Fitting an antibody to the charged helices of an O-methyltransferase

A protein surface crowded with charges is awkward to bind. Covering a glutamate or an arginine strips away water, and the binder has to offer something in return while also fitting the nonpolar patches nearby. This site, on a family 3 O-methyltransferase from the Terrabacteria group, posed that problem across a mostly helical face where charged residues lay among alanines and prolines. The binder was an antibody Fv. All structures here were computer models, and every binding outcome was a prediction drawn from them rather than a measurement.

Target sequence: MKARSDALLKPAQARYLEGLLPERDPVARAIEAHARAHGVPIVDPEVGVFLYIAARSAGVRRALEIGTATGYSALWIARALPPEGRLVTIDIDPERQAFARERWQEAGVSERVETRLGPALEVLPTLQGPFDLLFIDAVKQEYRAYLERALPLLQPGAVVLADNVLWKGRIAEGRRDAETEALRAFNAFVTRHPRLTALLLPIGDGLLYAIVH

Starting antibody: VH: DVQLQESGPSLVKPSQTLSLTCSVTGDSITNDLWSWIRKFPGNRLEYMGYVAYNGKTRYNPSLKSRISITRDTSKNQYYLDLNSVTTEDTATYYCANFALNYWGQGTLVTVSA VL: DIVLTQSPATLSVTPGNSVSLSCRASQSVEVLLHWYQQKSHESPRLLIKAASTLESGIPSRFSGSGSGTDFTLSINSVETEDFGMYFCQQNFNRPKTFGGGTKLEIK

Predicted complex (target, then binder):
Amino acid sequence: MKARSDALLKPAQARYLEGLLPERDPVARAIEAHARAHGVPIVDPEVGVFLYIAARSAGVRRALEIGTATGYSALWIARALPPEGRLVTIDIDPERQAFARERWQEAGVSERVETRLGPALEVLPTLQGPFDLLFIDAVKQEYRAYLERALPLLQPGAVVLADNVLWKGRIAEGRRDAETEALRAFNAFVTRHPRLTALLLPIGDGLLYAIVH
Amino acid sequence: DVQLQESGPSLVKPSQTLSLTCSVTGDSITNDLWSWIRKFPGNRLEYMGYVAYNGKTRYNPSLKSRISITRDTSKNQYYLDLNSVTTEDTATYYCANFALNYWGQGTLVTVSA
Amino acid sequence: DIVLTQSPATLSVTPGNSVSLSCRASQSVEVLLHWYQQKSHESPRLLIKAASTLESGIPSRFSGSGSGTDFTLSINSVETEDFGMYFCQQNFNRPKTFGGGTKLEIK
């Protein structure tokens, strides 16, 4: 029934849901403000809340993130971890990771977060599993490769999440650009994968939510 | 248990290069980002820049091409070079980690003829 | 660059009394404002992070408040070891910048 012309949110419904989001701590709000001021992409706040809930619900103790950026999603995941839990986060940009590390220290979660610097496809082979959670939010054309390289590191029952899987609605249009085609291929790959039970959620810019068998 | 110690000359002549060493103990310098800060007479503090764990650097634009921060992971040390100094570069120089919660004791460097 | 303006420049207080120190930012830094203490012949010591979070090992008589452009460090019942310089510092924009300081001295 979502294919009906009014199956998605109208502006008033979107504002209603946004107004009901949990209060974000001051550091999370500061990252959001910085992102607006500098045009830096971050996950929508509703996706951040979802990451927290998913990690807590699955009892995640060891998480892997591909795409650190300014540290917004990592903050949400790290807060969901127990004191002994760890998040490994990968980014190619040391300045973005430096900004993120400052935010994690200010938020009191820096001891739970380990950064790795480099192209994710080069870093992933150097990591040791198992991981309870994978979050993908980096180069869109590499999403499938990220999942293929990370999957051996995930234990059964691990949660897999990926942002931007609707790509501003473009995946449902006739677009042929490299990012849109790569995300369509990723969506087909993950939903047909024999080791995954996957659902694409229409929150934010589309969120993959899957569990590993 | 992280400790930082500055070392280097206390007197530098104008137009020369100011060179300082920070020795880090209690942790590997590959585990953090490492900063230089200076305090001028009159208590003005200036953040000078940092070196990242992969060797990349970021400098305060006010220092532009005069500053270089480097590291030697085998000695667990990082370094400040400030070129073409003037008497206005007289300050107490501090090394610190990126979060600025671990500081060295500081070293006064006087620039005079 | 974000300019941090501290006031007053000097604050004289009798031990046992309470004081407040002000820091104003030239533009919003959200809560990414930190407070440092520096005593004579010592390095700066982090007191308060993210406007209001007390650093581990810092006495509870210290507290911080504010967001955006206006920030306050409060010291309840000043003790003799509290005299020295106090600096605010922002982490919102590069470069990191410090305030000009407030000297806390005995009255």

Residues are numbered sequentially along each chain, not by an antibody scheme. Antibody residues are labelled heavy-chain or light-chain, and the rest belong to the target. Each step was compared with the working design, the best one up to that point.

The first step, heavy-chain F98R, left predicted binding about the same. The phenylalanine in CDR-H3 had rested against the target's Ala98 and Glu102. Arginine kept the contact with Ala98, hydrogen-bonded to its backbone and formed a salt bridge with Glu102. The new polar bonds may only have repaid the cost of shielding a charge from water. The phenylalanine stayed.

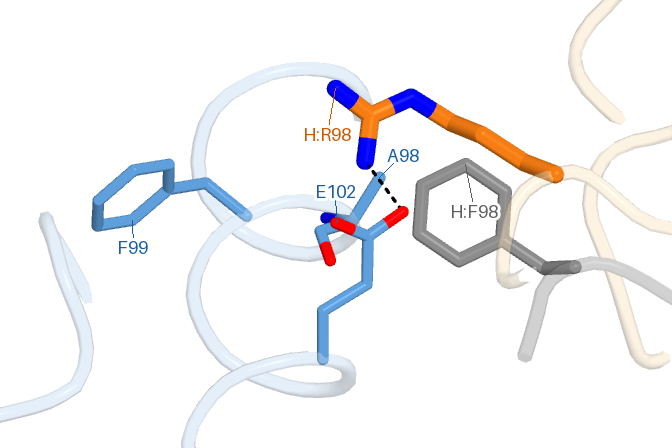
Heavy-chain F98R beside target Ala98, Phe99 and Glu102, with the old side chain in gray, the new one in orange and target residues in blue. Dashes in these pictures mark polar contacts in a single prediction; some don't hold up in repeat predictions, and the text doesn't count them.

Heavy-chain K56N and R58I, made together, were predicted to weaken binding. In CDR-H2, the lysine had lain against Pro94 and the arginine had formed a salt bridge with Glu95. Their shorter, neutral replacements only grazed those residues, and new light-chain contacts with Arg103 and Glu95 apparently did not compensate. This acidic corner probably suited long, positive side chains, though the two effects could not be separated. Neither mutation was kept.

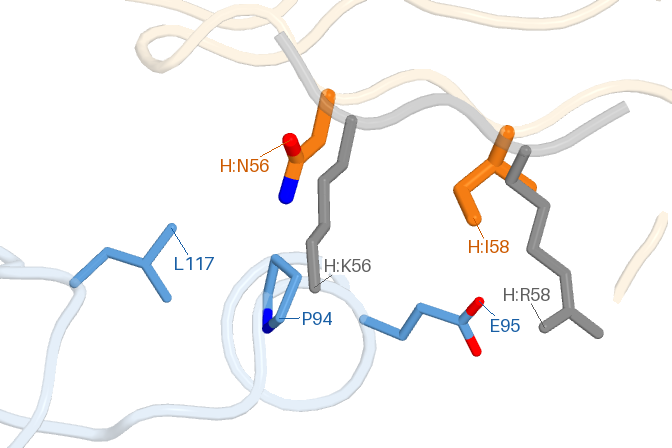
Heavy-chain K56N and R58I with target Pro94, Glu95 and Leu117.

Pairing heavy-chain N31S with light-chain N93E strengthened predicted binding. The serine in CDR-H1 gave up a backbone hydrogen bond to Arg101. In CDR-L3, where asparagine had only brushed His34 and His38, the longer glutamate hydrogen-bonded to His38. A carboxylate is a good partner for histidine, but the gain belonged to the pair, and both mutations entered the working design.

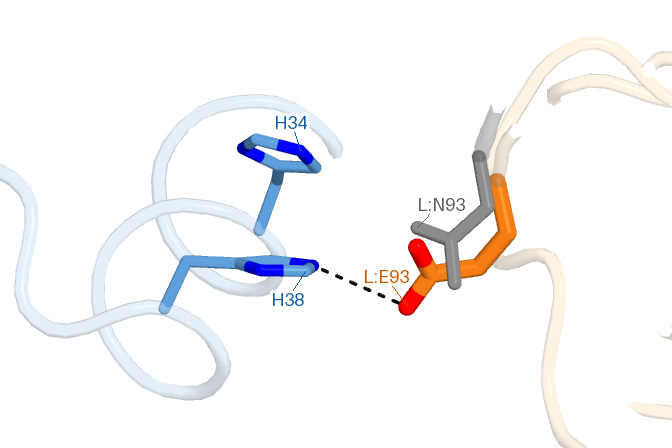
Light-chain N93E with target His34 and His38.

Next came light-chain N91D, which was predicted to strengthen binding. The CDR-L3 asparagine had touched Glu102 and hydrogen-bonded to Glu106. Aspartate, nearly the same shape, formed a salt bridge with Arg103, although its charge also sat close to that of Glu102. Around it, heavy-chain Ala99 gained a backbone hydrogen bond to Glu102 and light-chain Leu32 reached Phe99, while light-chain His34 let go of Glu106 and light-chain Glu93 lost its hydrogen bond to His38. The salt bridge and new contacts seemed to outweigh the repulsion and losses. The mutation was kept.

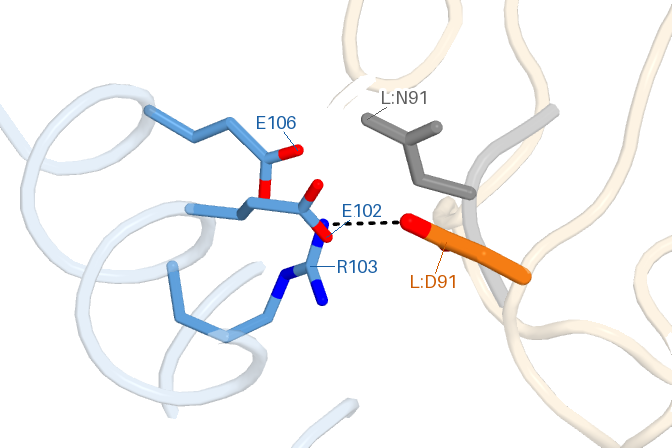
Light-chain N91D among target Glu102, Arg103 and Glu106.

With light-chain T53I, predicted binding strengthened. The threonine in CDR-L2 had made no lasting contact, whereas isoleucine settled against Glu106. A glutamate has nonpolar carbons beneath its charged tip, and the larger side chain plausibly gained by reaching them. Although light-chain Lys96 lost its salt bridge with Glu102, this became the working design.

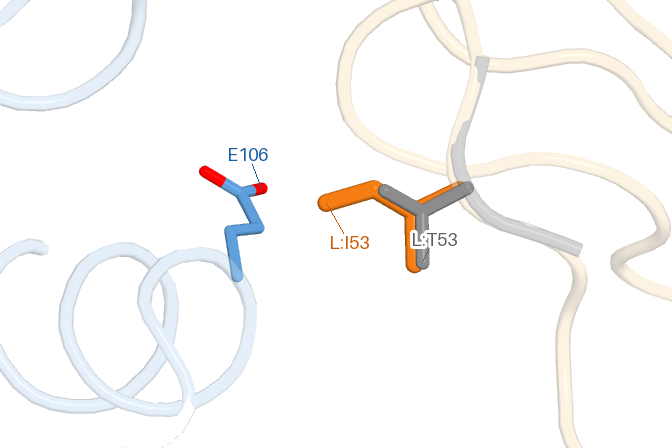
Light-chain T53I beside target Glu106.

At the same position, light-chain I53R made little difference to predicted binding. Arginine still leaned on Glu106 and added hydrogen bonds to the backbone of Gln105 and Glu106, while light-chain Lys49 picked up a salt bridge with Glu102. Reaching Glu106, which both side chains did, seemed to matter more than extra polar bonds. Isoleucine was retained.

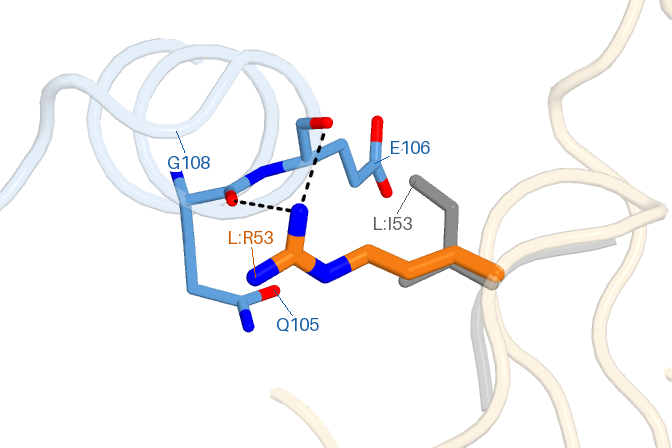
Light-chain I53R with target Gln105, Glu106 and Gly108.

The combination of light-chain A50L and E93N was predicted to weaken binding sharply. The CDR-L2 alanine had sat against Glu106. Leucine touched both Glu106 and Val27, and the asparagine hydrogen-bonded to His38, which the glutamate had only been skimming. However, light-chain Ile53 came off Glu106, light-chain Glu30 left Ala30, and heavy-chain Phe98 left Glu95. The leucine's bulk may have wedged the surfaces apart, but this step did not isolate it. Both mutations were dropped.

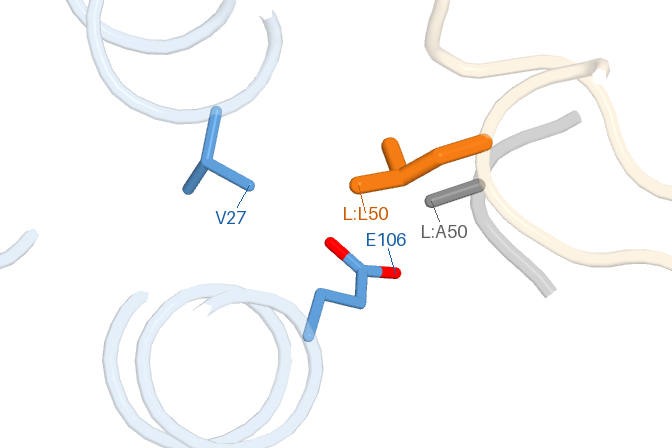
Light-chain A50L with target Val27 and Glu106.

Heavy-chain D32K greatly weakened predicted binding and was discarded. This CDR-H1 aspartate had formed a salt bridge with Arg101 in the starting design, though by now it made only glancing contact. Lysine found no stable partner. So small a change in contacts did not explain the result, but a positive charge near Arg101 could have been repelled even without touching it.

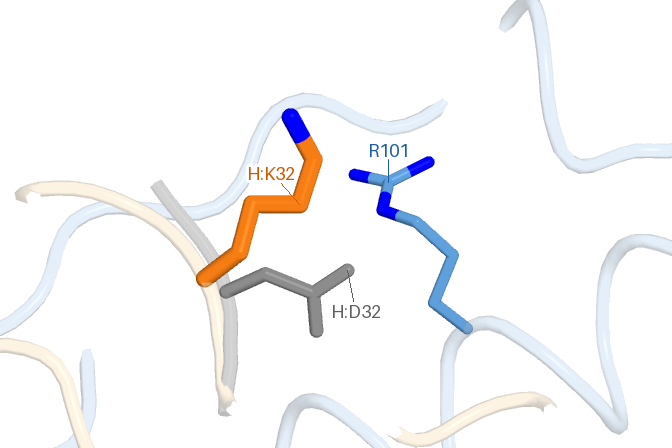
Heavy-chain D32K near target Arg101.

Making heavy-chain Y53N and F98L together was predicted to weaken binding by a wide margin. The CDR-H2 tyrosine had covered Leu117, whereas asparagine merely brushed Thr115. In CDR-H3, leucine touched Ala98 and Glu102 where phenylalanine had touched Glu95 and Ala98. Heavy-chain Leu33 and Ala52 both lost Pro94, while CDR-H1 gained contacts with Arg101. Removing both aromatic rings probably loosened the nonpolar fit, and the working design kept them.

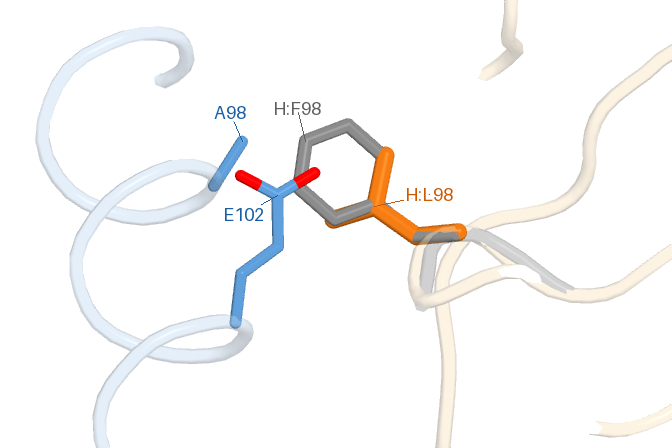
Heavy-chain F98L with target Ala98 and Glu102, the old binder laid onto the new pose.

For light-chain L32F, the prediction was much weaker binding. The CDR-L1 leucine had nestled among Ala30, Phe99 and Arg103. Phenylalanine kept those neighbours and added His34 of the target, but light-chain Glu30 lost Ala30, light-chain Val31 lost Pro26, and heavy-chain Tyr50 lost its hydrogen bond to Glu95. The ring was probably too big for a space that leucine already filled, so that its local gain cost contacts elsewhere. Leucine stayed.

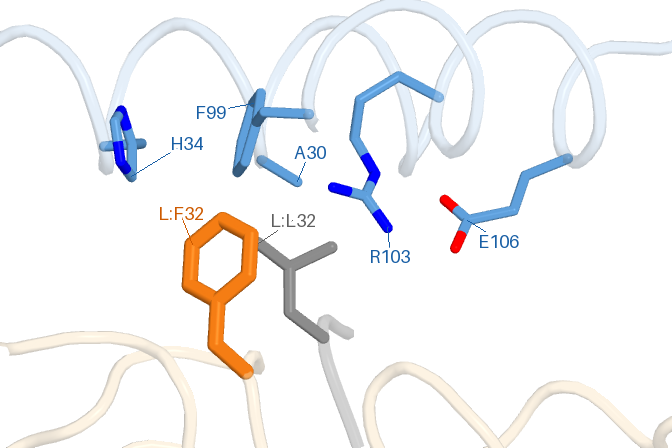
Light-chain L32F among target Ala30, His34, Phe99, Arg103 and Glu106.

Heavy-chain L33G was predicted to weaken binding severely. The CDR-H1 leucine had pressed against Pro94 and Glu95. With glycine, the modelled antibody had no reliable placement, so there were no new contacts to interpret. Losing the side chain likely removed a nonpolar anchor and may also have made the loop more flexible. The mutation was rejected.

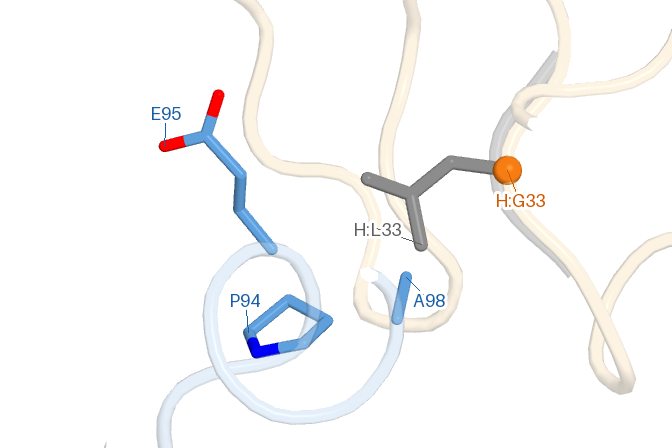
Heavy-chain L33G with target Pro94, Glu95 and Ala98, the variant laid onto the earlier pose.

Heavy-chain N101M and light-chain R94M, introduced together, were predicted to strengthen binding. Neither the old nor the new heavy-chain residue, in CDR-H3, held any contact with the target. In CDR-L3, methionine only grazed Glu95, where arginine had formed a salt bridge. Elsewhere, heavy-chain Lys56 gained a salt bridge with Asp93 and light-chain Glu93 settled against His38, while heavy-chain Phe98 lost Glu95. The mutated residues' own contacts did not explain the gain, which may have come from a small resettling of the loops. Both were carried forward.

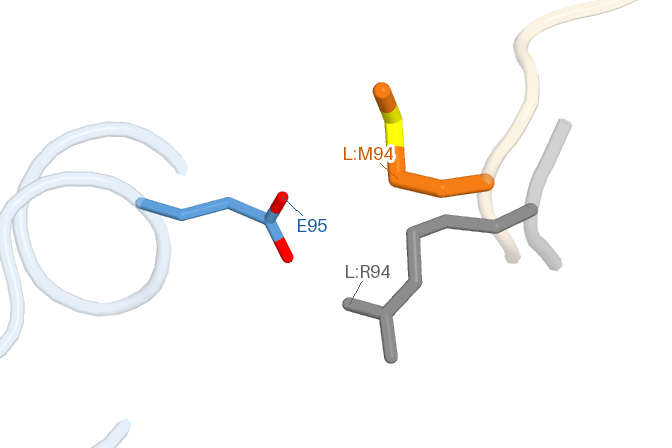
Light-chain R94M beside target Glu95.

Predicted binding was essentially unchanged by heavy-chain N54D. The CDR-H2 asparagine had rested on Leu117, and aspartate instead lay loosely near Ile92 and Pro94. That contact with Leu117 apparently contributed little, and the working design stayed as it was.

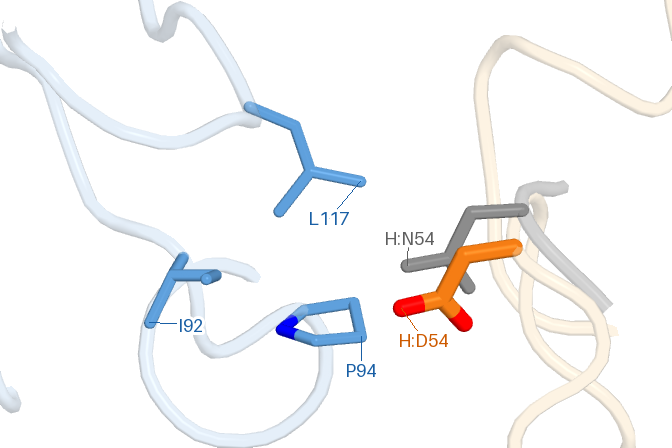
Heavy-chain N54D with target Ile92, Pro94 and Leu117.

Light-chain A50F, made alone, was predicted to weaken binding greatly. Alanine had fitted against Glu106, but with phenylalanine the model could not settle on a trustworthy arrangement. Together with the earlier leucine variant, this suggested that there was room here only for a small side chain. Alanine remained.

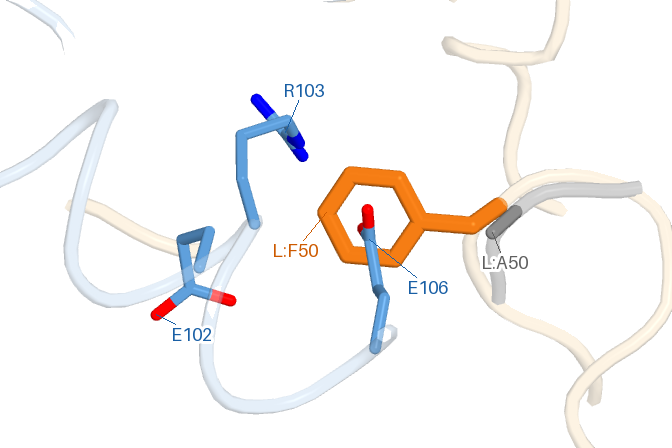
Light-chain A50F with target Glu102, Arg103 and Glu106, the variant laid onto the earlier pose.

Heavy-chain F98L, this time on its own, weakened predicted binding. Phenylalanine had lain against Ala98, which leucine hardly reached. Heavy-chain Leu33 also lost Ala98, and heavy-chain Lys56 lost both Asp93 and Pro94. Since arginine had been tolerated earlier, the position seemed to need reach, or a flat group, more than an aromatic ring specifically. The mutation was not kept.

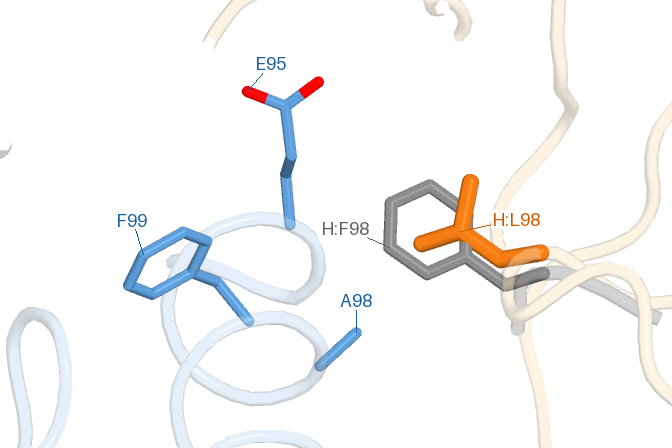
Heavy-chain F98L with target Glu95, Ala98 and Phe99.

In the framework, light-chain K49S led to far weaker predicted binding. Lysine had only brushed Gln105 and serine made no lasting contact, yet the antibody shifted on the target. Direct contacts did not account for this. The lysine may have supported the neighbouring loop or offset the charge of nearby target glutamates, and it was retained.

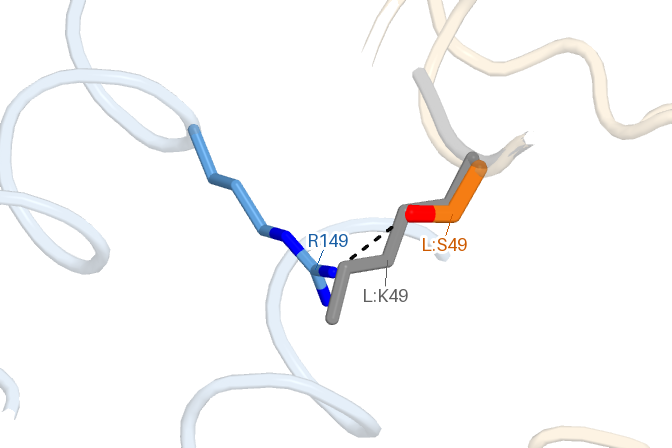
Light-chain K49S with target Arg149, the old binder laid onto the new pose.

Heavy-chain L33Q was predicted to weaken binding heavily and was set aside. The leucine had been lying against Pro94 and Ala98, and glutamine, like glycine before it, left the modelled placement uncertain. Because glutamine is close to leucine in size, the two results suggested that this patch needed both bulk and nonpolar character.

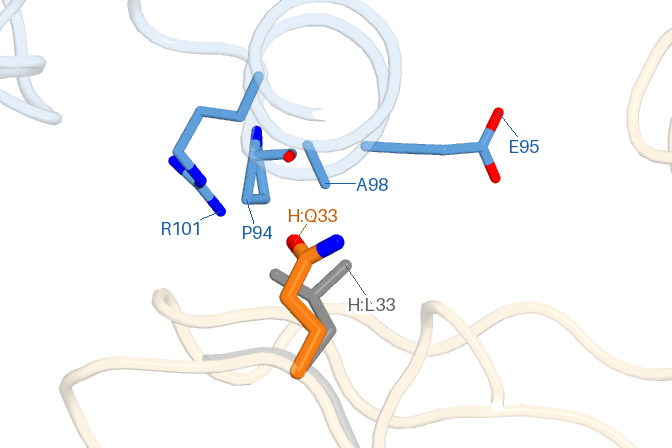
Heavy-chain L33Q with target Pro94, Glu95, Ala98 and Arg101, the variant laid onto the earlier pose.

The best design overall carried heavy-chain N31S and N101M with light-chain T53I, N91D, N93E and R94M. It was predicted to bind far more strongly than the starting antibody, and its interface was modelled with confidence.

Final antibody: VH: DVQLQESGPSLVKPSQTLSLTCSVTGDSITSDLWSWIRKFPGNRLEYMGYVAYNGKTRYNPSLKSRISITRDTSKNQYYLDLNSVTTEDTATYYCANFALMYWGQGTLVTVSA VL: DIVLTQSPATLSVTPGNSVSLSCRASQSVEVLLHWYQQKSHESPRLLIKAASILESGIPSRFSGSGSGTDFTLSINSVETEDFGMYFCQQDFEMPKTFGGGTKLEIK

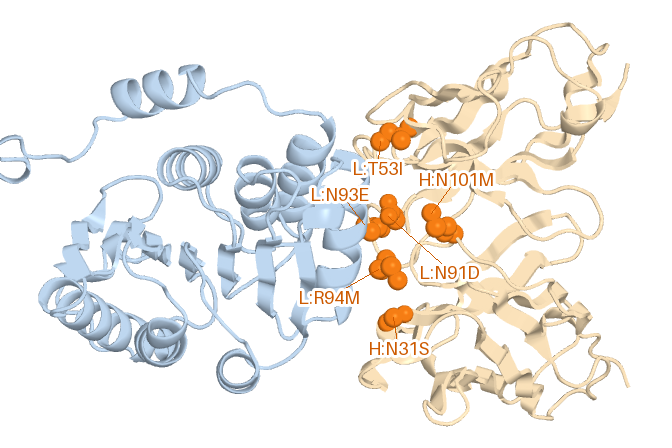
The whole final complex, with the target in pale blue, the binder in pale orange and the side chains that differ from the start as orange spheres.

For this target, the predictions favored closely fitted nonpolar contacts with a few well-placed charges. On the heavy-chain side, that meant Leu33 over the target's Pro94 and Ala98, and a large residue at position 98, either phenylalanine or arginine. Heavy-chain Lys56 and Arg58 faced Asp93 and Glu95, and heavy-chain Tyr53 covered Leu117, although these were only changed in paired mutations.

On the light-chain side, the predictions favored Asp91 opposite the target's Arg103, Leu32 among Ala30, Phe99 and Arg103, and a small Ala50 alongside a residue at position 53 long enough to reach Glu106. Light-chain Phe92, never varied, lay along the helix from Ala33 to His38, with light-chain Glu93 beside it.

The predictions went against extra bulk at light-chain positions 32 and 50, glycine or a polar side chain at heavy-chain position 33, a positive charge at heavy-chain position 32, and trimming light-chain Lys49. Added hydrogen bonds and salt bridges did not reliably improve predicted binding, so each was best judged by what happened to the rest of the interface.